User: The target is a nuclear transport factor 2 family protein from Actinomycetes.

Target sequence: MPTATELAQGWVDAANNSDRAAFRALFAPDAVVIDTGRKFEGIDNIERWSDREFIGANMRIEIERIDTKSDGATLHSKVHSDGFNGRAKVEFTVQDGLIHRVHI

Starting binder: DDEFWEELFRLYEEAMEAIAEAGSDPERAVRLFKRIYRRVGDEEIKRELFDFFFYNVRLFYGASKAEARRLLREVKN

This is the structural model for those sequences.
Amino acid sequence: MPTATELAQGWVDAANNSDRAAFRALFAPDAVVIDTGRKFEGIDNIERWSDREFIGANMRIEIERIDTKSDGATLHSKVHSDGFNGRAKVEFTVQDGLIHRVHI
Amino acid sequence: DDEFWEELFRLYEEAMEAIAEAGSDPERAVRLFKRIYRRVGDEEIKRELFDFFFYNVRLFYGASKAEARRLLREVKN
Repeated sequence: MPTATELAQGWVDAANNSDRAAFRALFAPDAVVIDTGRKFEGIDNIERWSDREFIGANMRIEIERIDTKSDGATLHSKVHSDGFNGRAKVEFTVQDGLIHRVHI
Repeated sequence: DDEFWEELFRLYEEAMEAIAEAGSDPERAVRLFKRIYRRVGDEEIKRELFDFFFYNVRLFYGASKAEARRLLREVKN
């Protein structure tokens, strides 16, 4: 089973490789992404968000630090994309080797 | 360092609160953001905060780059 650190790395790798299938595989089916107060519930909504604002926006992520705890990880990064450019902090909640919550 | 990240992300939250409070009125969002922006002394934080707000104004209000640039013109006055 992937660890929280491996799932956070997977998030980064999926973006940097524009790998939609790898991105989808990270999530529990009922996972949620909360992006600066906007909530995207379930894998289909998460994929639509990603196609607009994450993978679809050509997101590139440089890891500065990943802090790990028993049920999650926090990714500190610099990002570049067709949309947002700057520093981003992403909090992952992980259970049974899948991401259940992402808070941006 | 951690203090830089904490201040930046607190300011990001304040910028999003300004958009939320403004509702469908982007000029009000800009006025509220200007209050936040003028309090920031660190130039790197100001640049990143401005870019964050610029992006979210475009996203939330469906504004083009030119429209967002016009809306935000007064922020740096």

Expert: Every structure and every verdict on binding here comes from computation rather than experiment.

User: In the binder's first helix, Asp2 forms a salt bridge with target Arg65. What does D2G do?

Expert: Predicted affinity decreases, so the starting design remains the reference, the best design so far. The variant has no reliable bound structure. Glycine removes the charge and favors helices poorly, and either effect could contribute.

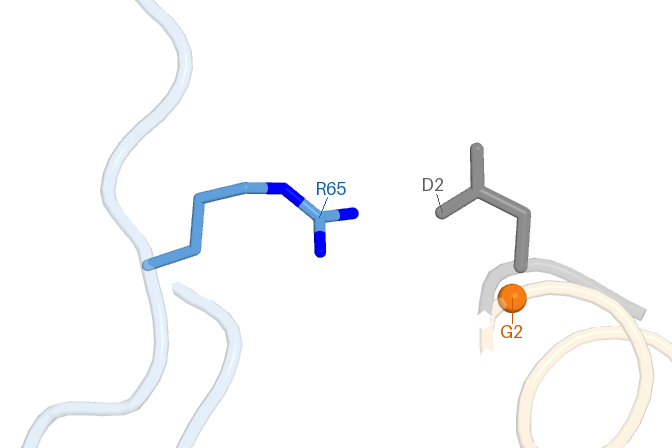
D2G is overlaid on the reference pose near target Arg65, with the old side chain gray, the new one orange and target residues blue. Here and below, any dashes link polar atoms that lie close in one sampled model; the text follows the consensus of the predictions, so the two can differ.

User: Binder Phe9, in the same helix, rests on target strand residues Ala88 and Lys89. What about F9I?

Expert: This variant is expected to be a weaker binder, and its placement is uncertain. Isoleucine branches close to the backbone and may lack the reach or shape to cover this strand.

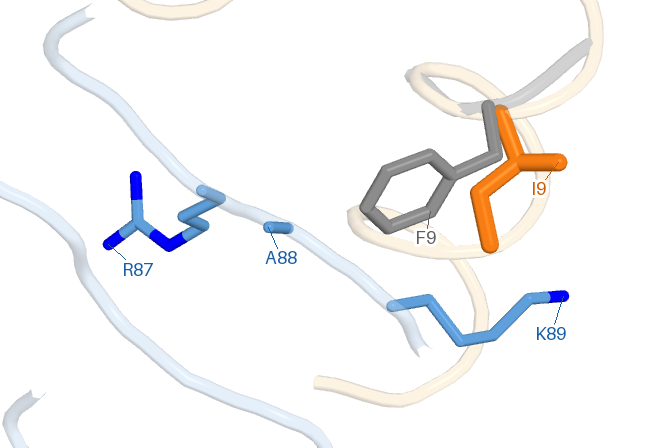
F9I is overlaid on the reference pose beside target Arg87, Ala88 and Lys89.

User: Binder Trp5 lies against target Glu64, His76, Ser77 and Arg87. What if it changes along with Phe9, in W5Y+F9Y?

Expert: Predicted affinity decreases, and no dependable pose emerges. Tyrosine offers less surface than tryptophan and adds a hydroxyl relative to phenylalanine, but the two effects cannot be separated.

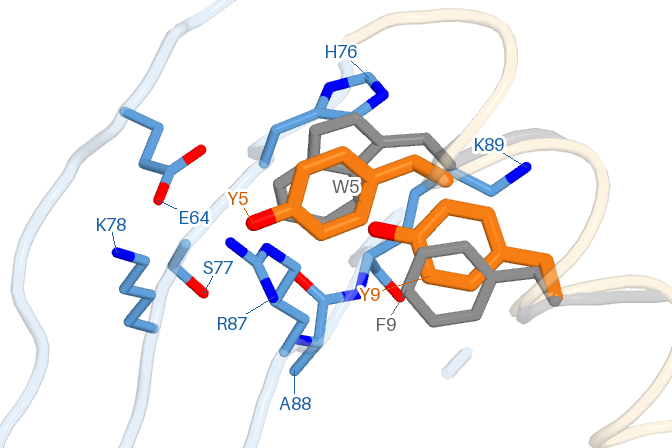
W5Y+F9Y is overlaid on the reference pose near target Glu64, His76, Arg87 and Lys89.

User: Asn56, in the binder's third helix, only grazes target loop residue Thr36. How does N56L fare?

Expert: Predicted affinity increases greatly, and this becomes the reference. Leu56 itself still just brushes Thr36, but binder Leu59 and Phe60 now settle against that residue, while binder Tyr12 loses its hydrogen bond to the target's Arg87 backbone. Leucine is nonpolar and favors helices, so it may help indirectly by positioning its neighbors.

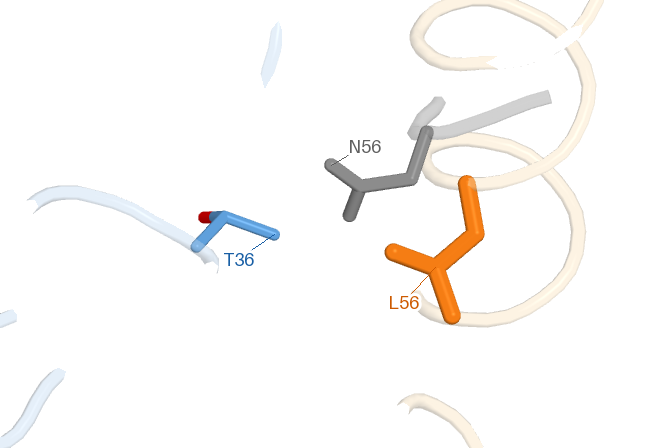
N56L is shown beside target Thr36.

User: The binder's own Arg38, in its second helix, has no lasting contact with the target. What happens with R38S?

Expert: Predicted affinity is essentially unchanged, and the swap is not kept. Serine does not engage the target either, which probably explains the indifference.

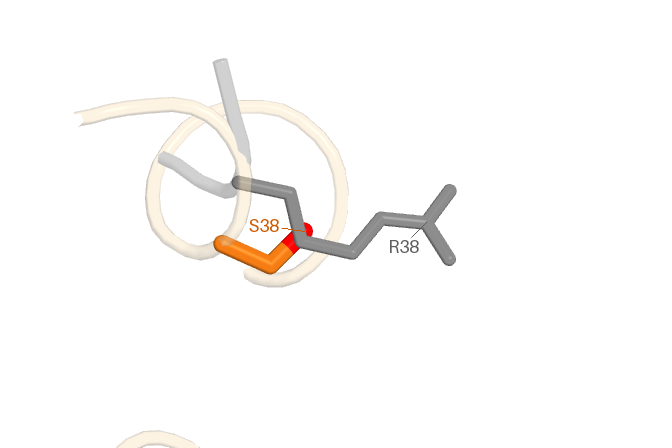
R38S is shown with no target residue close enough to draw.

User: Binder Trp5 now hydrogen-bonds to target Glu64 on top of its earlier packing, and binder Leu8 leans on target Arg87. What about W5Y+L8Q?

Expert: A much weaker binder is expected. Tyr5 keeps the hydrogen bond but stops packing against Glu64 and Ser77, Gln8 scarcely reaches Arg87, and binder Glu48 loses its hydrogen bond to the Arg87 backbone. A smaller ring and a more polar neighbor plausibly loosen this patch together.

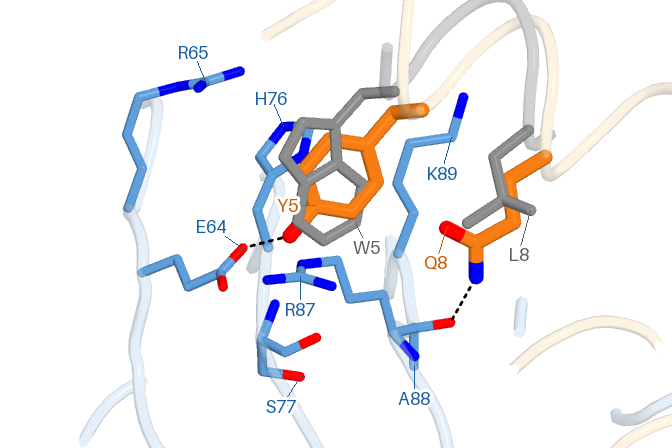
W5Y+L8Q is shown with target residues including Glu64, His76, Ser77 and Arg87.

User: Binder Phe4 sits against target Arg87, while binder Leu56 skims target Thr36. What does F4H+L56F do?

Expert: Predicted affinity decreases sharply. His4 stays against Arg87 and adds a hydrogen bond, and Phe56 presses on Thr36. Elsewhere in the binder, however, Tyr12 leaves target Phe84, Leu59 leaves Thr36, and Glu48 loses its bond to the Arg87 backbone. The bulkier Phe56 may displace its neighbors, though neither swap is isolated.

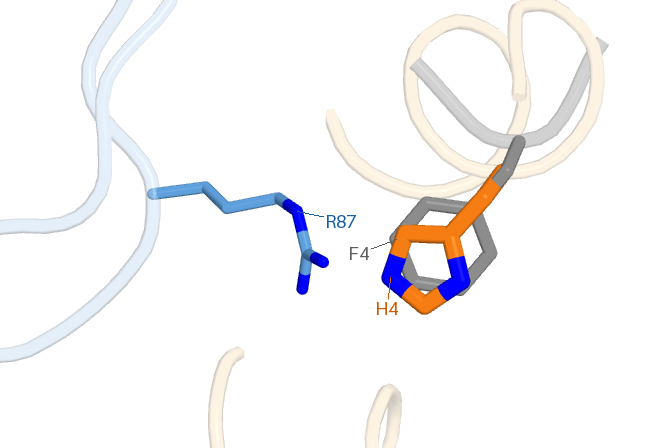
The F4H swap is shown beside target Arg87.

User: Met16, in the binder's first helix, contacts target Thr36. How about M16H?

Expert: Expected binding stays about level, so the reference stands. His16 keeps the contact and adds a hydrogen bond to the Thr36 backbone, which may only repay the cost of taking polar groups out of water.

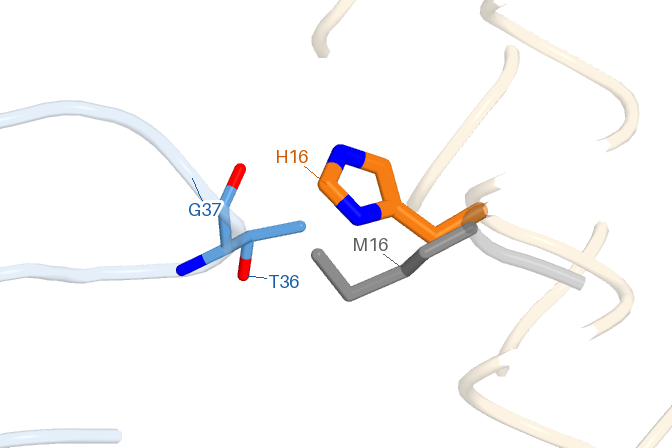
M16H is shown with target Thr36 and Gly37.

User: What if F4P replaces the binder ring that lies on target Arg87?

Expert: Predicted affinity hardly moves, and Phe4 stays. Pro4 makes no persistent contact, binder Trp5 comes off target His76 and Ser77, and binder Leu8 comes off Arg87. In possible compensation, binder Glu6 forms a salt bridge with target Lys89, and binder Tyr12 regains its bond to the Arg87 backbone.

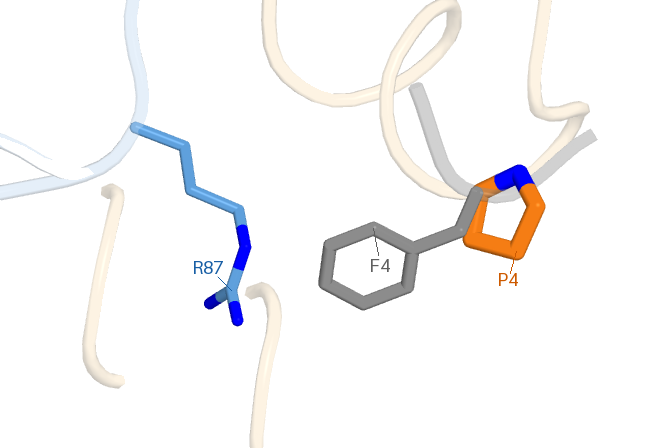
F4P is shown near target Arg87.

User: In the binder's third helix, Phe52 meets target Phe84, and Leu59 meets target Thr36 and Arg38. What comes of F52W+L59F?

Expert: The variant is expected to be a far weaker binder. Trp52 still meets Phe84, but Phe59 retains only Arg38. Binder Tyr12 trades its packing on Phe84 for the Arg87 backbone bond. One or both larger side chains may fit poorly against these target loops.

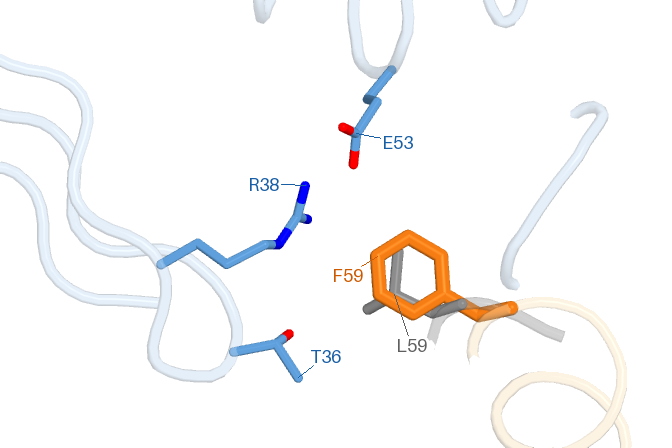
The L59F swap is shown with target Thr36, Arg38 and Glu53.

User: Returning to binder Met16, against target Thr36, what does M16L give?

Expert: There is no real change in predicted affinity, so methionine remains. Leu16 covers Thr36, binder Leu59 slips off it, and binder Tyr12 bonds to the target's Arg87 backbone. Position 16 seems to accept various side chains that reach Thr36.

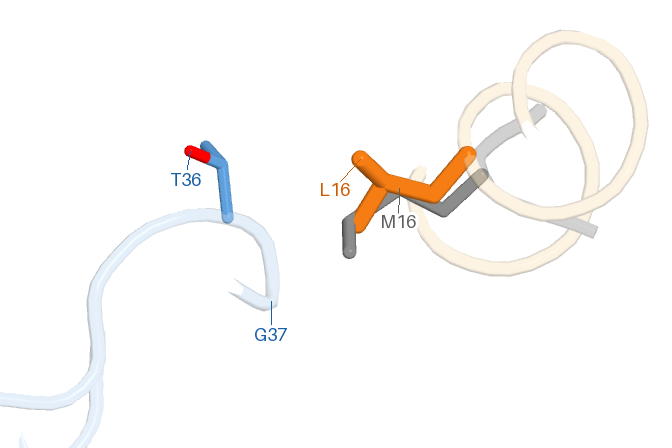
M16L is shown with target Thr36 and Gly37.

User: Binder Glu48 packs against target Arg87, forms a salt bridge with it and hydrogen-bonds to its backbone. Further along the third helix, Asp51 hardly reaches target Asn85. What about E48D+D51N?

Expert: Predicted affinity increases, and both swaps join N56L in the reference. Asp48 preserves all those Arg87 interactions, and Asn51 hydrogen-bonds to the Asn85 backbone. Binder Asp1 also pairs with target Arg65, and binder Tyr12 bonds to the Arg87 backbone. Asparagine can donate a hydrogen bond where aspartate cannot, which may help, but the credit belongs to the pair.

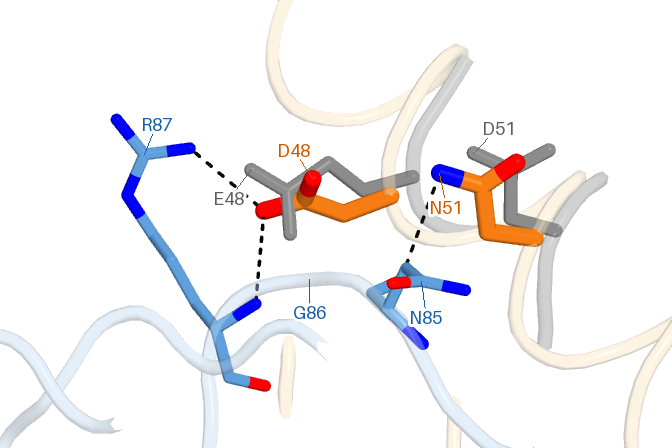
E48D+D51N is shown with target Asn85, Gly86 and Arg87.

User: Binder Phe4 and Asp48 both lie against target Arg87, the latter with its salt bridge and backbone bond. How does F4Y+D48N fare?

Expert: Predicted affinity decreases steeply. Tyr4 still rests on Arg87, but Asn48 keeps only the backbone bond. Binder Leu8 also loses its packing on Arg87, as does binder Trp5 on target Glu64. Removing the negative charge beside the arginine is the likeliest cause, although Tyr4 may contribute.

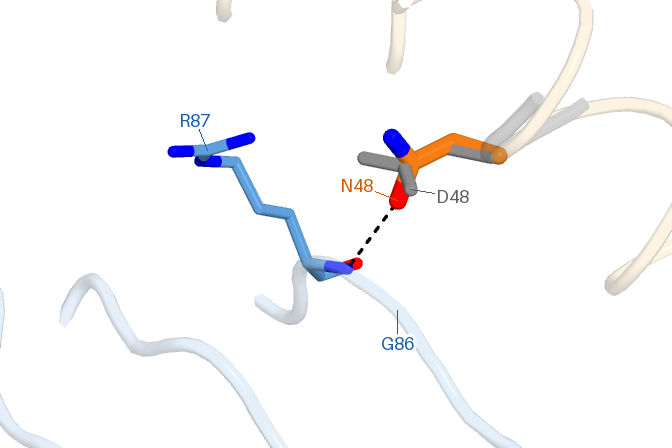
The D48N swap is shown with target Gly86 and Arg87.

User: And F4H+N51T, with binder Phe4 on target Arg87 and binder Asn51 bonded to the target's Asn85 backbone?

Expert: This is expected to be a much weaker binder. His4 has no stable contact, and Thr51 only brushes Asn85. Binder Asp1 parts from target Arg65, and binder Arg58 loses a hydrogen bond to the target's Asp82 backbone. Threonine may be too short to replace the amide, though its share of the loss is unknown.

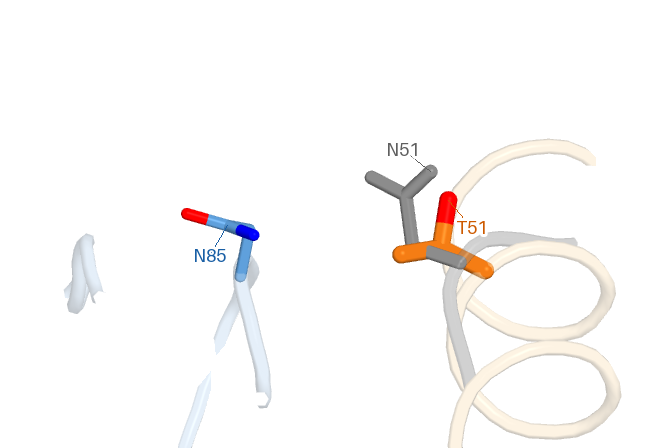
The N51T swap is shown beside target Asn85.

User: Asp1, at the binder's tip, pairs with target Arg65, and binder Leu56 lightly touches target Thr36. What does D1N+L56F do?

Expert: A large decrease in predicted affinity follows. Asn1 disengages, while Phe56 packs against Thr36. Binder Trp5 shifts its packing from target Glu64 to Ala88, and binder Tyr55 hydrogen-bonds to target Glu53, but binder Asn51 and Arg58 lose their bonds to the target backbone. Both variants carrying Phe56 fare badly, suggesting that the ring is too bulky, although each includes another swap.

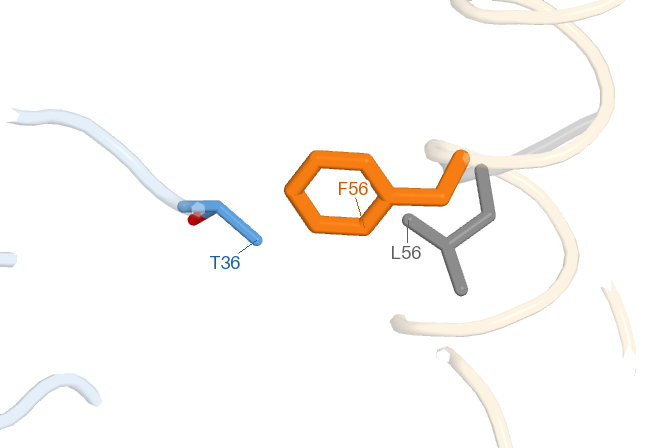
The L56F swap is shown beside target Thr36.

User: What about D1E alone, at that same salt bridge to target Arg65?

Expert: Predicted affinity holds about steady, and the reference keeps Asp1. Glu1 makes no lasting contact, while binder Phe60 gains one with target Arg38. The salt bridge from position 1 therefore looks dispensable.

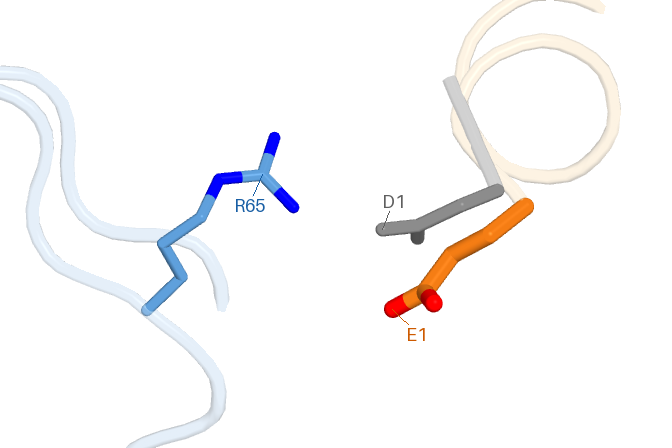
D1E is shown near target Arg65.

User: Binder Trp5 currently covers target Glu64, His76 and Arg87, and binder Tyr55 covers target Thr36, Gly83 and Phe84. What happens with W5M+Y55T?

Expert: A far weaker binder is expected, and the variant cannot be placed on the target with confidence. Losing broad aromatic surfaces from both contacting helices probably removes too much packing, but no contacts are available to confirm that.

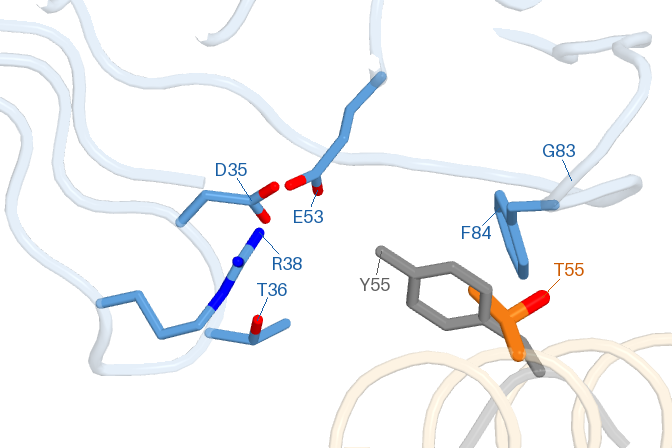
The Y55T swap is shown with target residues including Thr36, Gly83 and Phe84.

User: Binder Phe9 still rests on target Ala88 and Lys89. How does F9M fare?

Expert: It is expected to be a stronger binder and becomes the reference. Met9 packs only against Lys89, while binder Trp5 now extends onto both Ala88 and Lys89. A flexible, unbranched side chain may make room for the tryptophan in a way that phenylalanine and isoleucine do not.

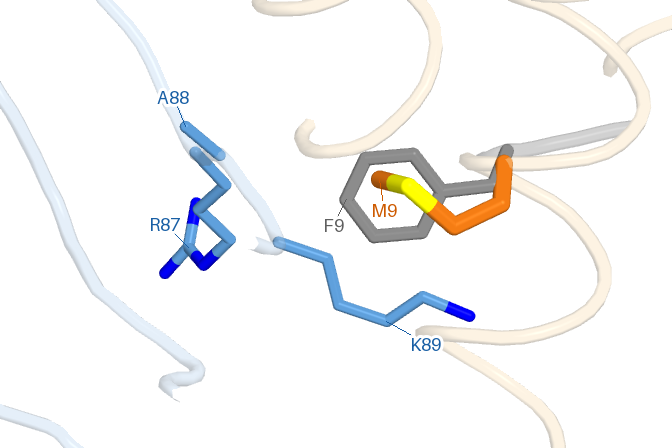
F9M is shown with target Arg87, Ala88 and Lys89.

User: In this reference, binder Tyr55 lies over target Gly83 and Phe84. What does Y55R do?

Expert: Predicted affinity is about the same, so tyrosine stays. Arg55 keeps the Phe84 contact and forms salt bridges with target Asp35 and Glu53, but sits near the positive target Arg38. Binder Trp5 also reaches target Ser77, and binder Asp48 gains packing on target Gly86 and a bond to the Arg87 backbone. Charge repulsion and the lost ring may cancel these gains.

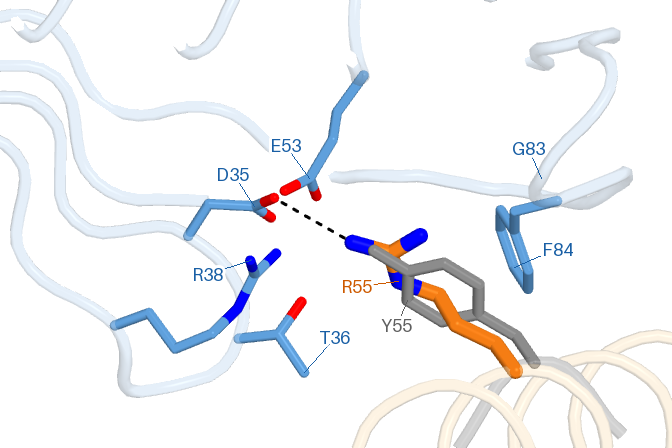
Y55R is shown with target residues including Asp35, Arg38, Glu53 and Phe84.

User: Which design is best overall?

Expert: The variant carrying F9M+E48D+D51N+N56L, which is expected to be a much stronger binder than the start and has a confidently predicted interface.

Its sequence: DDEFWEELMRLYEEAMEAIAEAGSDPERAVRLFKRIYRRVGDEEIKRDLFNFFFYLVRLFYGASKAEARRLLREVKN

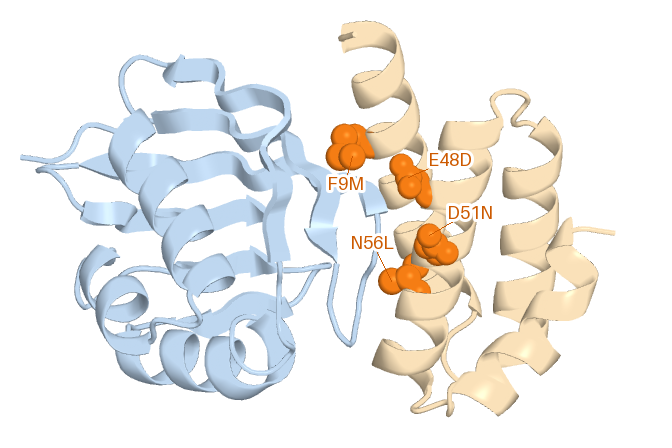
The whole complex is shown with the target pale blue, the binder pale orange and the side chains that differ from the start as orange spheres.

User: What does this target want from a binder?

Expert: The predictions favor surrounding target Arg87, with negative charges at binder positions 44 and 48, packing from Trp5 and Leu8, and a hydrogen bond from Tyr12 to its backbone. Binder Phe4 joins in, though proline is tolerated there. Along the target's strands, they favor Asp2 opposite target Arg65, a broad tryptophan at position 5, and a flexible methionine at position 9 against target Lys89.

At the target's loops, the preferred binder sets aromatic Tyr12, Phe52 and Tyr55 against target Phe84, with arginine an acceptable alternative at 55. Binder Asn51, favored together with Asp48, offers an amide to the target's Asn85 backbone. Nonpolar binder Met16, Leu59 and Phe60 cover target Thr36, apparently supported by leucine at 56, and position 16 also accepts leucine or histidine.

The predictions argue against glycine at binder position 2 and isoleucine at 9. On the less direct evidence of paired swaps, they also discourage shrinking Trp5, making Leu8 polar, neutralizing position 48, placing threonine at 51 or 55, and enlarging the side chains at 52, 56 and 59. They favor preserving the fit of both helices over adding a polar contact for its own sake.